Q: A tryptophan sits on a strand near the end of this target, an SMI1/KNR4 family protein from Actinomycetes. What does the surface around it want from a 94-residue minibinder?

The target is: MDRLIAAASPPLSDADPTFDVPGADGLSALLARKNGFYAFESALHVYPAAPVGVPGRSLAEWNAPDLWKAAYGELAPVGICFAEDIFGGQFVLAVDGTVDRFDHETGRQTRAATSVAEWVALVLADYNYQTGYSAGHEWQIAHGALRVGHRLTARIPFVVGGEFAAGNLVEVDAAAAMNYWGGFARRVAGVPDGAELSWDVSVVDTLTSPRTVSG

The starting binder is: MTETDTYTFRVSRSNGQDLEVIVERNDDYIEYRFRPADDPDSKPLYTVEVSFGGPPRLRIRGSDDSLSESDALSMIKKLRFNRRDDDKDIEVVD

Co-folded model of the target and the binder:
Amino acid sequence: MDRLIAAASPPLSDADPTFDVPGADGLSALLARKNGFYAFESALHVYPAAPVGVPGRSLAEWNAPDLWKAAYGELAPVGICFAEDIFGGQFVLAVDGTVDRFDHETGRQTRAATSVAEWVALVLADYNYQTGYSAGHEWQIAHGALRVGHRLTARIPFVVGGEFAAGNLVEVDAAAAMNYWGGFARRVAGVPDGAELSWDVSVVDTLTSPRTVSG
Amino acid sequence: MTETDTYTFRVSRSNGQDLEVIVERNDDYIEYRFRPADDPDSKPLYTVEVSFGGPPRLRIRGSDDSLSESDALSMIKKLRFNRRDDDKDIEVVD
């Protein structure tokens, strides 16, 4: 845990973390040390336990049922999404204190760690895969620092051969990205065996807000 | 005629099954075929095909076996990511 905290940004909120849900002891311990943060050049985002209106959203805002989870329908993650990789993949706290990974493209939820402490060790040991660091680094070299509350969204989904490369990535508001992926995940899950699904790669470009030109 | 590149990955599933994933790609398509590693001549458990000869099109074909669509797609993502595990930037695999 100390190594992750040392590699992290300043805390995203100075509020005292207040967190009273089943299985939350490990997450509460993490947020007590640093209440929300970015790490690995924005590739990892941990949501703060904070009042509504925190830049990049609070933990409670992020988990509101109608923000993006409704777009996934029955594929929506079960638990508290407390952190995310550069692409919008979620880390989910279960009621028993275990941590799952939620694949934003497919809605698949699988065990990643038996506790938040073990999740921290996993991320430190395998940060490039767990956060998407190298793709995030490449994109930010080409385009500048990622905006707060934004993630990198693939034009061609990775699960269908999209490249982990800056040319395939668009900066999108995190909630807008998840609403888009919920639609994709449900379409893929609903495709009959052998049927063809067409996907318009230009849709993602319509989701980004223009970056303000500093001229 | 564009030549097709073919290459293979081994995947160990958490249920103990070992798979061989055969990738075929050229300018027109990329195809992933999932087979049991101990029976490489078997009918694929799952096939994911992306065609580029117009608007991108996805076709997914499965079998009655235990390999689900979401499992197959997650393996593709991991396989592609792992092919860039040297200390370089993300590369396209030839």

A: All structures and outcomes here are computed, and none is measured at the bench. Each mutant is compared with the reference, meaning the best design up to that point, and every replacement is in the binder.

Q: What does I76L do?

A: I76 is in the binder's helix, with no assignable contacts because the starting design has no reliable placement on the target. The calculation is indifferent to the replacement. The mutant's placement is just as uncertain, and I76 stays.

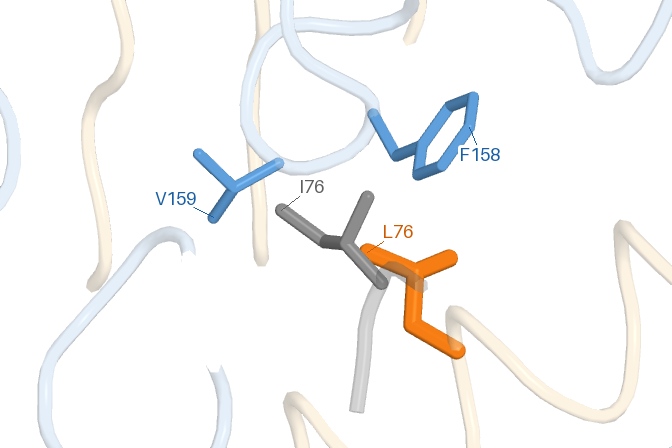
I76L is shown near target F158 and V159, with the old side chain gray, the new one orange and target residues blue. Only one of the repeated predictions is pictured each time, with dashes for its possible hydrogen bonds; a bond that most other predictions lack is treated as absent in the text.

Q: And S74Q, in the same helix?

A: S74 likewise has no known partner. This mutant is strongly favored by the calculation and becomes the reference. The binder now takes a definite position, with Q74 lying against target R108. The longer side chain may reach a surface that serine cannot, though one contact hardly explains so large a change.

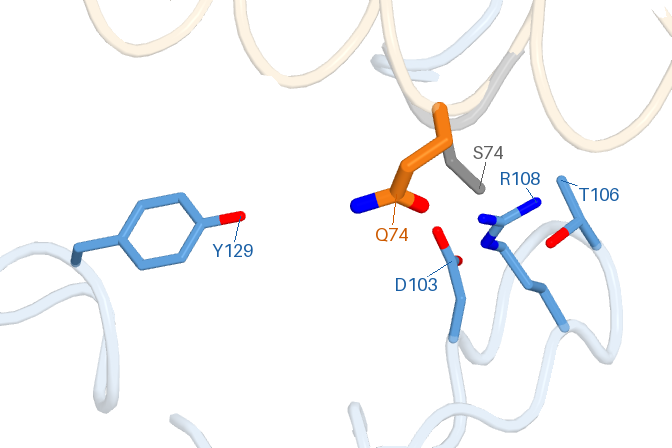
S74Q is shown with target D103, T106, R108 and Y129.

Q: What about D94N, at the binder's tail?

A: D94 only grazes target R108. The calculation strongly disfavors the replacement, so D94 stays. N94 has no lasting contact, and the interface shifts: binder R25 and Y32 gain hydrogen bonds to the backbone of target G161, and binder K77 pairs with target E105. Binder R59 loses its bond to target G194, while binder I76 leaves target V159 and V160. Why a marginal residue should cause this is unclear.

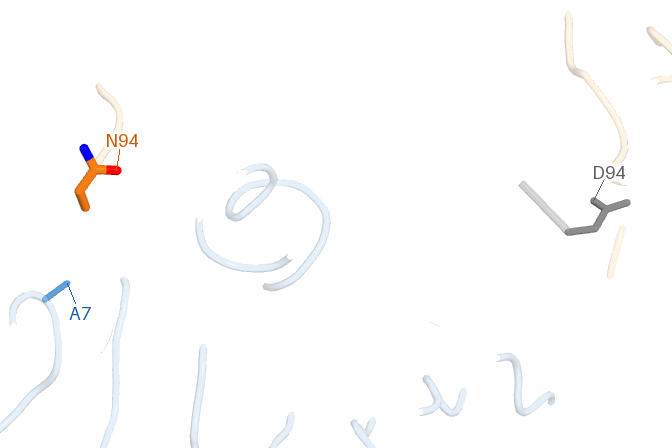
D94N is shown with target A7, the old binder superimposed on the new pose.

Q: How does G62I+D71V fare?

A: G62, on a strand, hydrogen-bonds through its backbone to target D193, and helix residue D71 forms a salt bridge with target R108. The pair is heavily disfavored and dropped. No dependable placement remains. Valine cannot keep the salt bridge, and isoleucine may crowd the strand, but their effects cannot be separated.

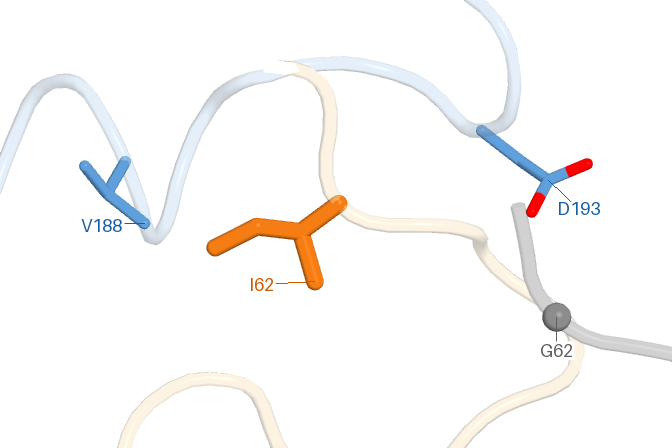
G62I is shown with target V188 and D193, the mutant overlaid on the earlier pose.

Q: What happens with I30L+L58E+I76M+D94N?

A: Strand residue I30 rests on target G161. L58 pairs its backbone with target L197 and nestles against that residue, V160 and V188. I76 covers target V159 and V160, and D94 skims target R108. The calculation strongly disfavors this set, and the reference stands. The binder's position becomes uncertain. A charge in the hydrophobic surroundings of L58 is a plausible cause, although any of the four could contribute.

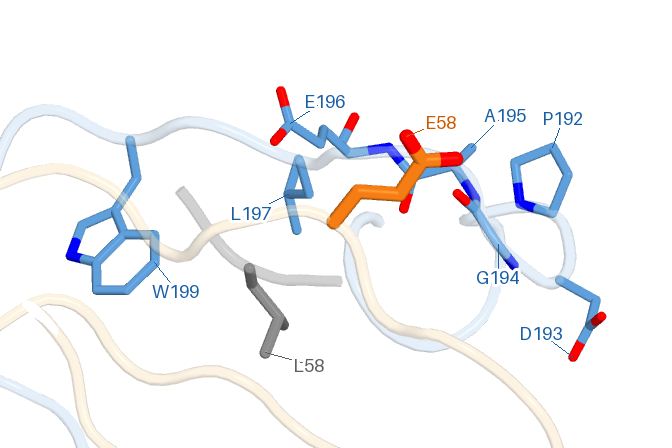
L58E is shown with target P192 through L197 and W199, the mutant overlaid on the earlier pose.

Q: And G54E?

A: G54 lies in a loop without a consistent target partner. Glutamate is strongly disfavored in this reference and is not adopted. The mutant has no settled position, and the contacts do not explain why.

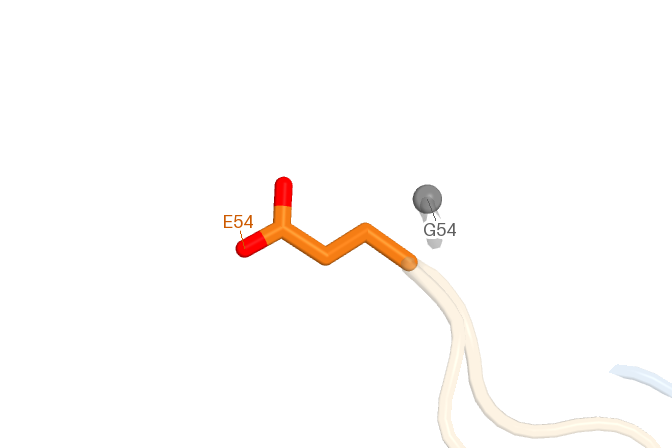
G54E is shown with no target residue near enough to draw.

Q: What does S70F do in the helix?

A: S70 hydrogen-bonds to target R108. By a wide margin, the calculation disfavors phenylalanine, so serine stays. The complex is no longer well defined, perhaps because the ring removes a hydrogen-bonding hydroxyl and needs much more room.

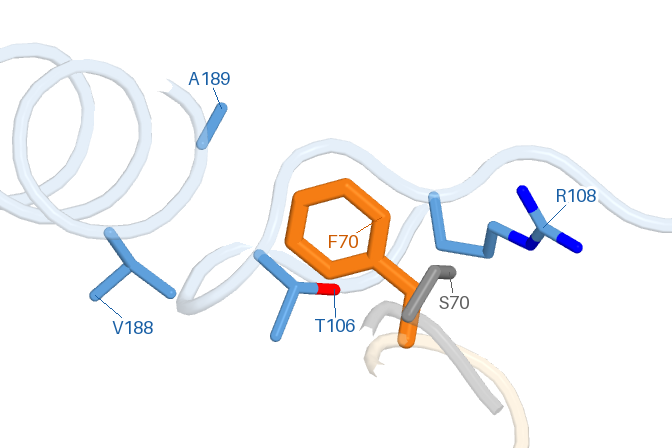
S70F is shown with target T106, R108, V188 and A189.

Q: What about the strand prolines, with P55I+P56L?

A: P55 has no regular partner, while P56 pairs its backbone with target W199, the tryptophan you mention, and touches both it and V201. The calculation favors this mutant, and both replacements carry forward. I55 lies against target S198 and D200. L56 keeps the proline's contacts and adds target V160, and binder R59 now meets target A195. Proline generally suits strands poorly, so a more regular backbone and extra packing may both help, but neither replacement can be credited alone.

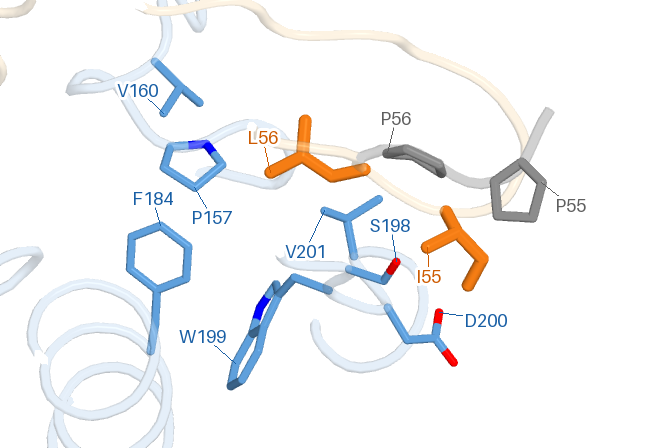
P55I+P56L is shown with target P157, V160, F184 and S198 through V201.

Q: How about L56H+S70Q+K77G+D94W?

A: L56 has the contacts just described, S70 bonds to target R108, and D94 brushes that arginine. Helix residue K77 forms a salt bridge with target D103 and lies along target F158, V159 and F164. This combination is strongly disfavored and discarded. It has no trustworthy placement. Histidine brings polarity to a hydrophobic patch, and glycine removes a well-connected side chain while probably loosening the helix, but the blame cannot be divided.

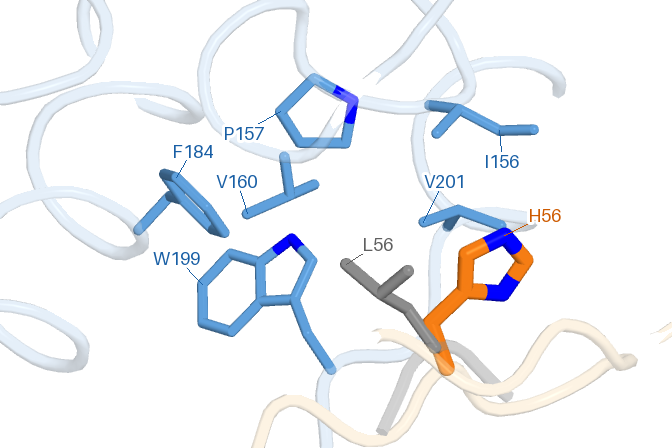
L56H is shown with target I156, P157, V160, F184, W199 and V201.

Q: And I76W?

A: I76 sits against target V159 and V160. Tryptophan is heavily disfavored by the calculation, so isoleucine remains. The binder loses its defined position, which suggests that this spot lacks room for a large double ring.

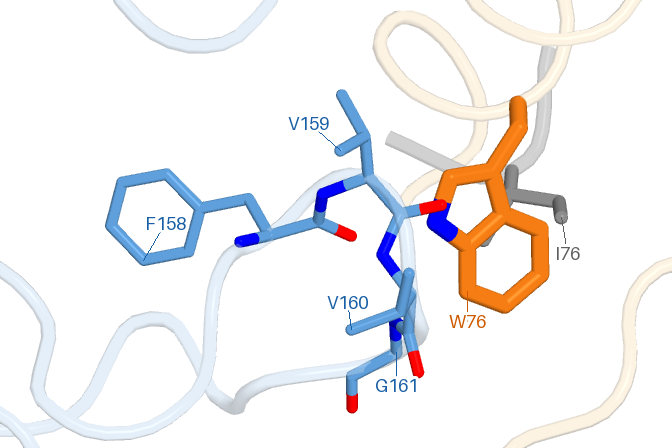
I76W is shown with target F158 through G161, the mutant overlaid on the earlier pose.

Q: What does Q74R do?

A: Q74 leans on target R108. The calculation disfavors arginine, and Q74 is retained. R74 still touches target R108, but now two positive charges are close together, and their repulsion is the likely cost.

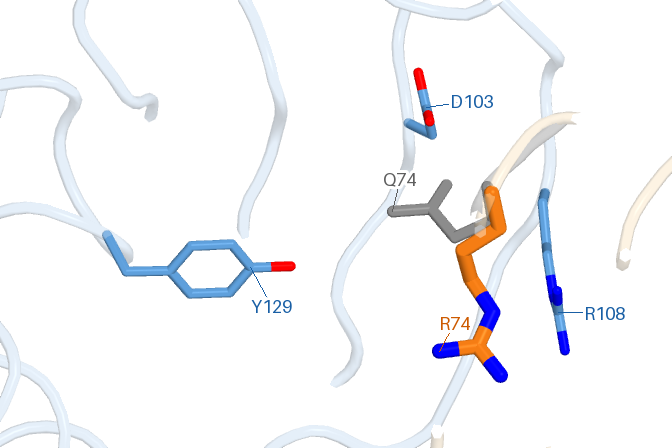
Q74R is shown with target D103, R108 and Y129.

Q: What about reversing a charge with E69K?

A: E69, in the helix, contacts target V188. Lysine is favored and enters the reference. It keeps that contact and adds hydrogen bonds to the backbone of target V188, A189 and V191. A target helix ends there, so the positive amino group probably caps exposed carbonyl oxygens, which glutamate cannot do.

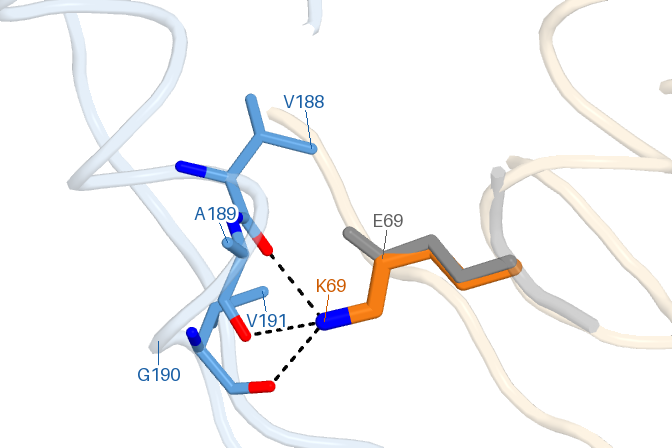
E69K is shown with target V188, A189, G190 and V191.

Q: How does Y32N+R57H compare?

A: Both are strand positions. Y32 lightly touches target V160 and G161, and R57 rests on target E196, forming a salt bridge. The calculation has no real preference, so the reference is unchanged. N32 grazes target V160, while H57 hydrogen-bonds to target E196 and S198. Binder R25 gains a bond to target G161 and a salt bridge with target E163, binder R80 loses its bond to target G161, and binder L56 trades target I156 for P157. The gains and losses may cancel.

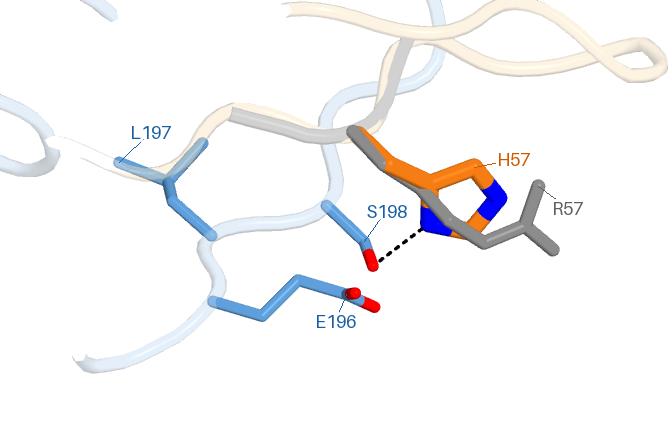
R57H is shown with target E196, L197 and S198.

Q: And G54E+G62S+K77R+R80Q?

A: G54 now skims target D200, V201 and S202, and G62 bonds to target D193. K77 has its salt bridge with target D103 and its hydrophobic contacts. Helix residue R80 bonds to the backbone of target G161, pairs with target E163 and touches target F164. Together the four are favored by the calculation, and all carry forward.

E54 makes a backbone-to-backbone hydrogen bond with target V201, and S62 preserves the bond to target D193. Q80 gives up its salt bridge but bonds to the backbone of target G161 and G162, while binder Y32 settles against target G161. R77 still touches target V159 and F164, though it loses its salt bridge and approaches the positive target R101. Longer strand pairing and a closer fit to the glycine loop may outweigh those costs, but no replacement is isolated. G54E, strongly disfavored alone in an earlier reference, evidently depends on its context.

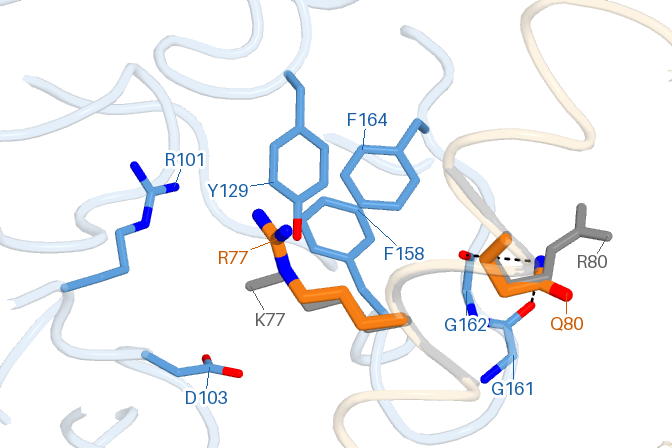
K77R+R80Q is shown with target R101, D103, Y129, F158, G161, G162 and F164.

Q: What happens with R57K+K69F?

A: R57 has its salt bridge with target E196, and K69 bonds to the end of the target helix. This mutant is disfavored and set aside. K57 touches target E196 without the bridge, and F69 lies on target V188 and V191 without hydrogen bonds. Binder R59 also loses its packing against target G194, A195 and E196. The missing polar interactions at either position could be responsible.

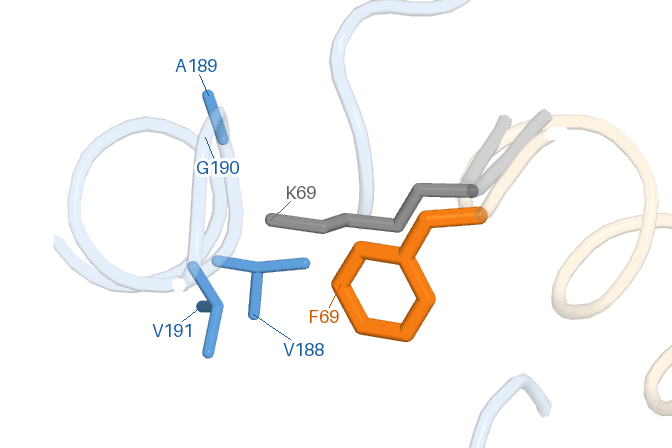
K69F is shown with target V188 through V191.

Q: What about R61T+D94N?

A: Strand residue R61 has only glancing contact with target D193 and G194, as D94 does with target R108. The pair is neither favored nor disfavored, and the reference holds. T61 remains peripheral, and N94 has no persistent partner. The earlier penalty for D94N does not recur here, so that aspartate does not appear to be a general requirement.

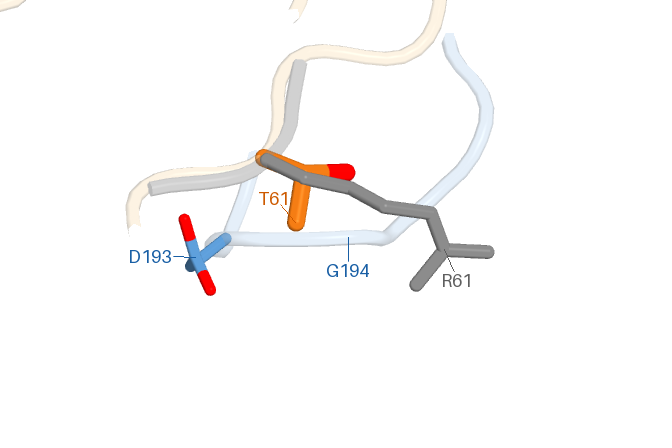
R61T is shown with target D193 and G194.

Q: And R84A?

A: From the helix, R84 touches target S134 and F164, bonds to the backbone of the latter and forms a salt bridge with target E138. The calculation rates the mutant about level with the reference, which keeps R84. Alanine maintains none of those contacts, so they seem dispensable when the rest of the interface is in place.

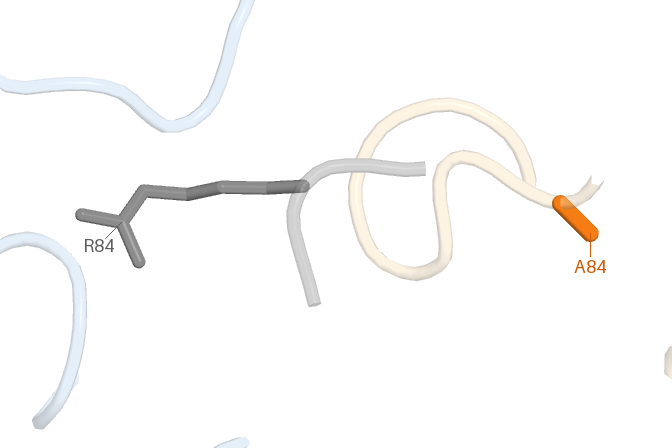
R84A is shown with the old binder superimposed on the new pose and no target residue near enough to draw.

Q: Which design comes out best overall?

A: The one carrying G54E+P55I+P56L+G62S+E69K+S74Q+K77R+R80Q. It is strongly favored over the start and has a confidently predicted interface, though whether it really binds is unknown.

Its sequence is: MTETDTYTFRVSRSNGQDLEVIVERNDDYIEYRFRPADDPDSKPLYTVEVSFGEILRLRIRSSDDSLSKSDALQMIRKLQFNRRDDDKDIEVVD

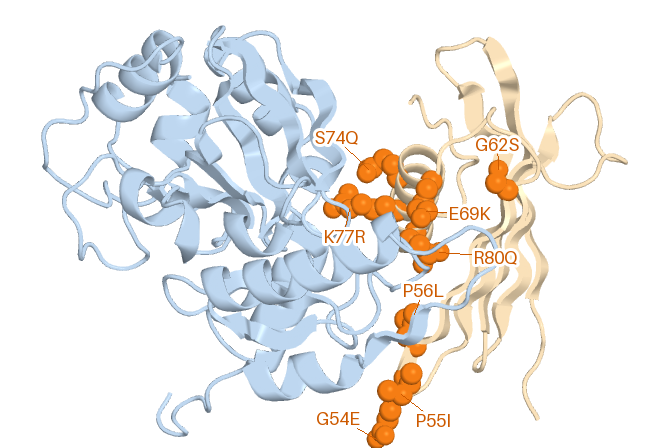
The whole final complex is shown with the target pale blue, the binder pale orange and side chains that differ from the start as orange spheres.

Q: So what does this target want from a binder?

A: The predictions favor a strand and a helix working together. Binder positions 54 to 62 make backbone hydrogen bonds along target D193 to V201. Isoleucine and leucine at 55 and 56 are jointly preferred to prolines, L58 covers target V160, and R57 and R59 pair with target E196.

On the helix, the predictions favor lysine at 69 for the target's exposed carbonyls, and small polar S70, acidic D71 and neutral Q74 around target R108. Medium-sized hydrophobic side chains at 73 and 76 meet target V159, while R77, Q80 and F81 gather around target F164. The arginines at binder positions 61 and 84 appear to matter less.

The calculation argues against large rings at 70 and 76 and a positive charge at 74. Less certainly, because these come in combinations, it argues against a charge at 58, histidine at 56, phenylalanine at 69, valine at 71 and glycine at 77. Verdicts at positions 54 and 94 vary with the rest of the binder, so they are worth reassessing whenever the reference changes.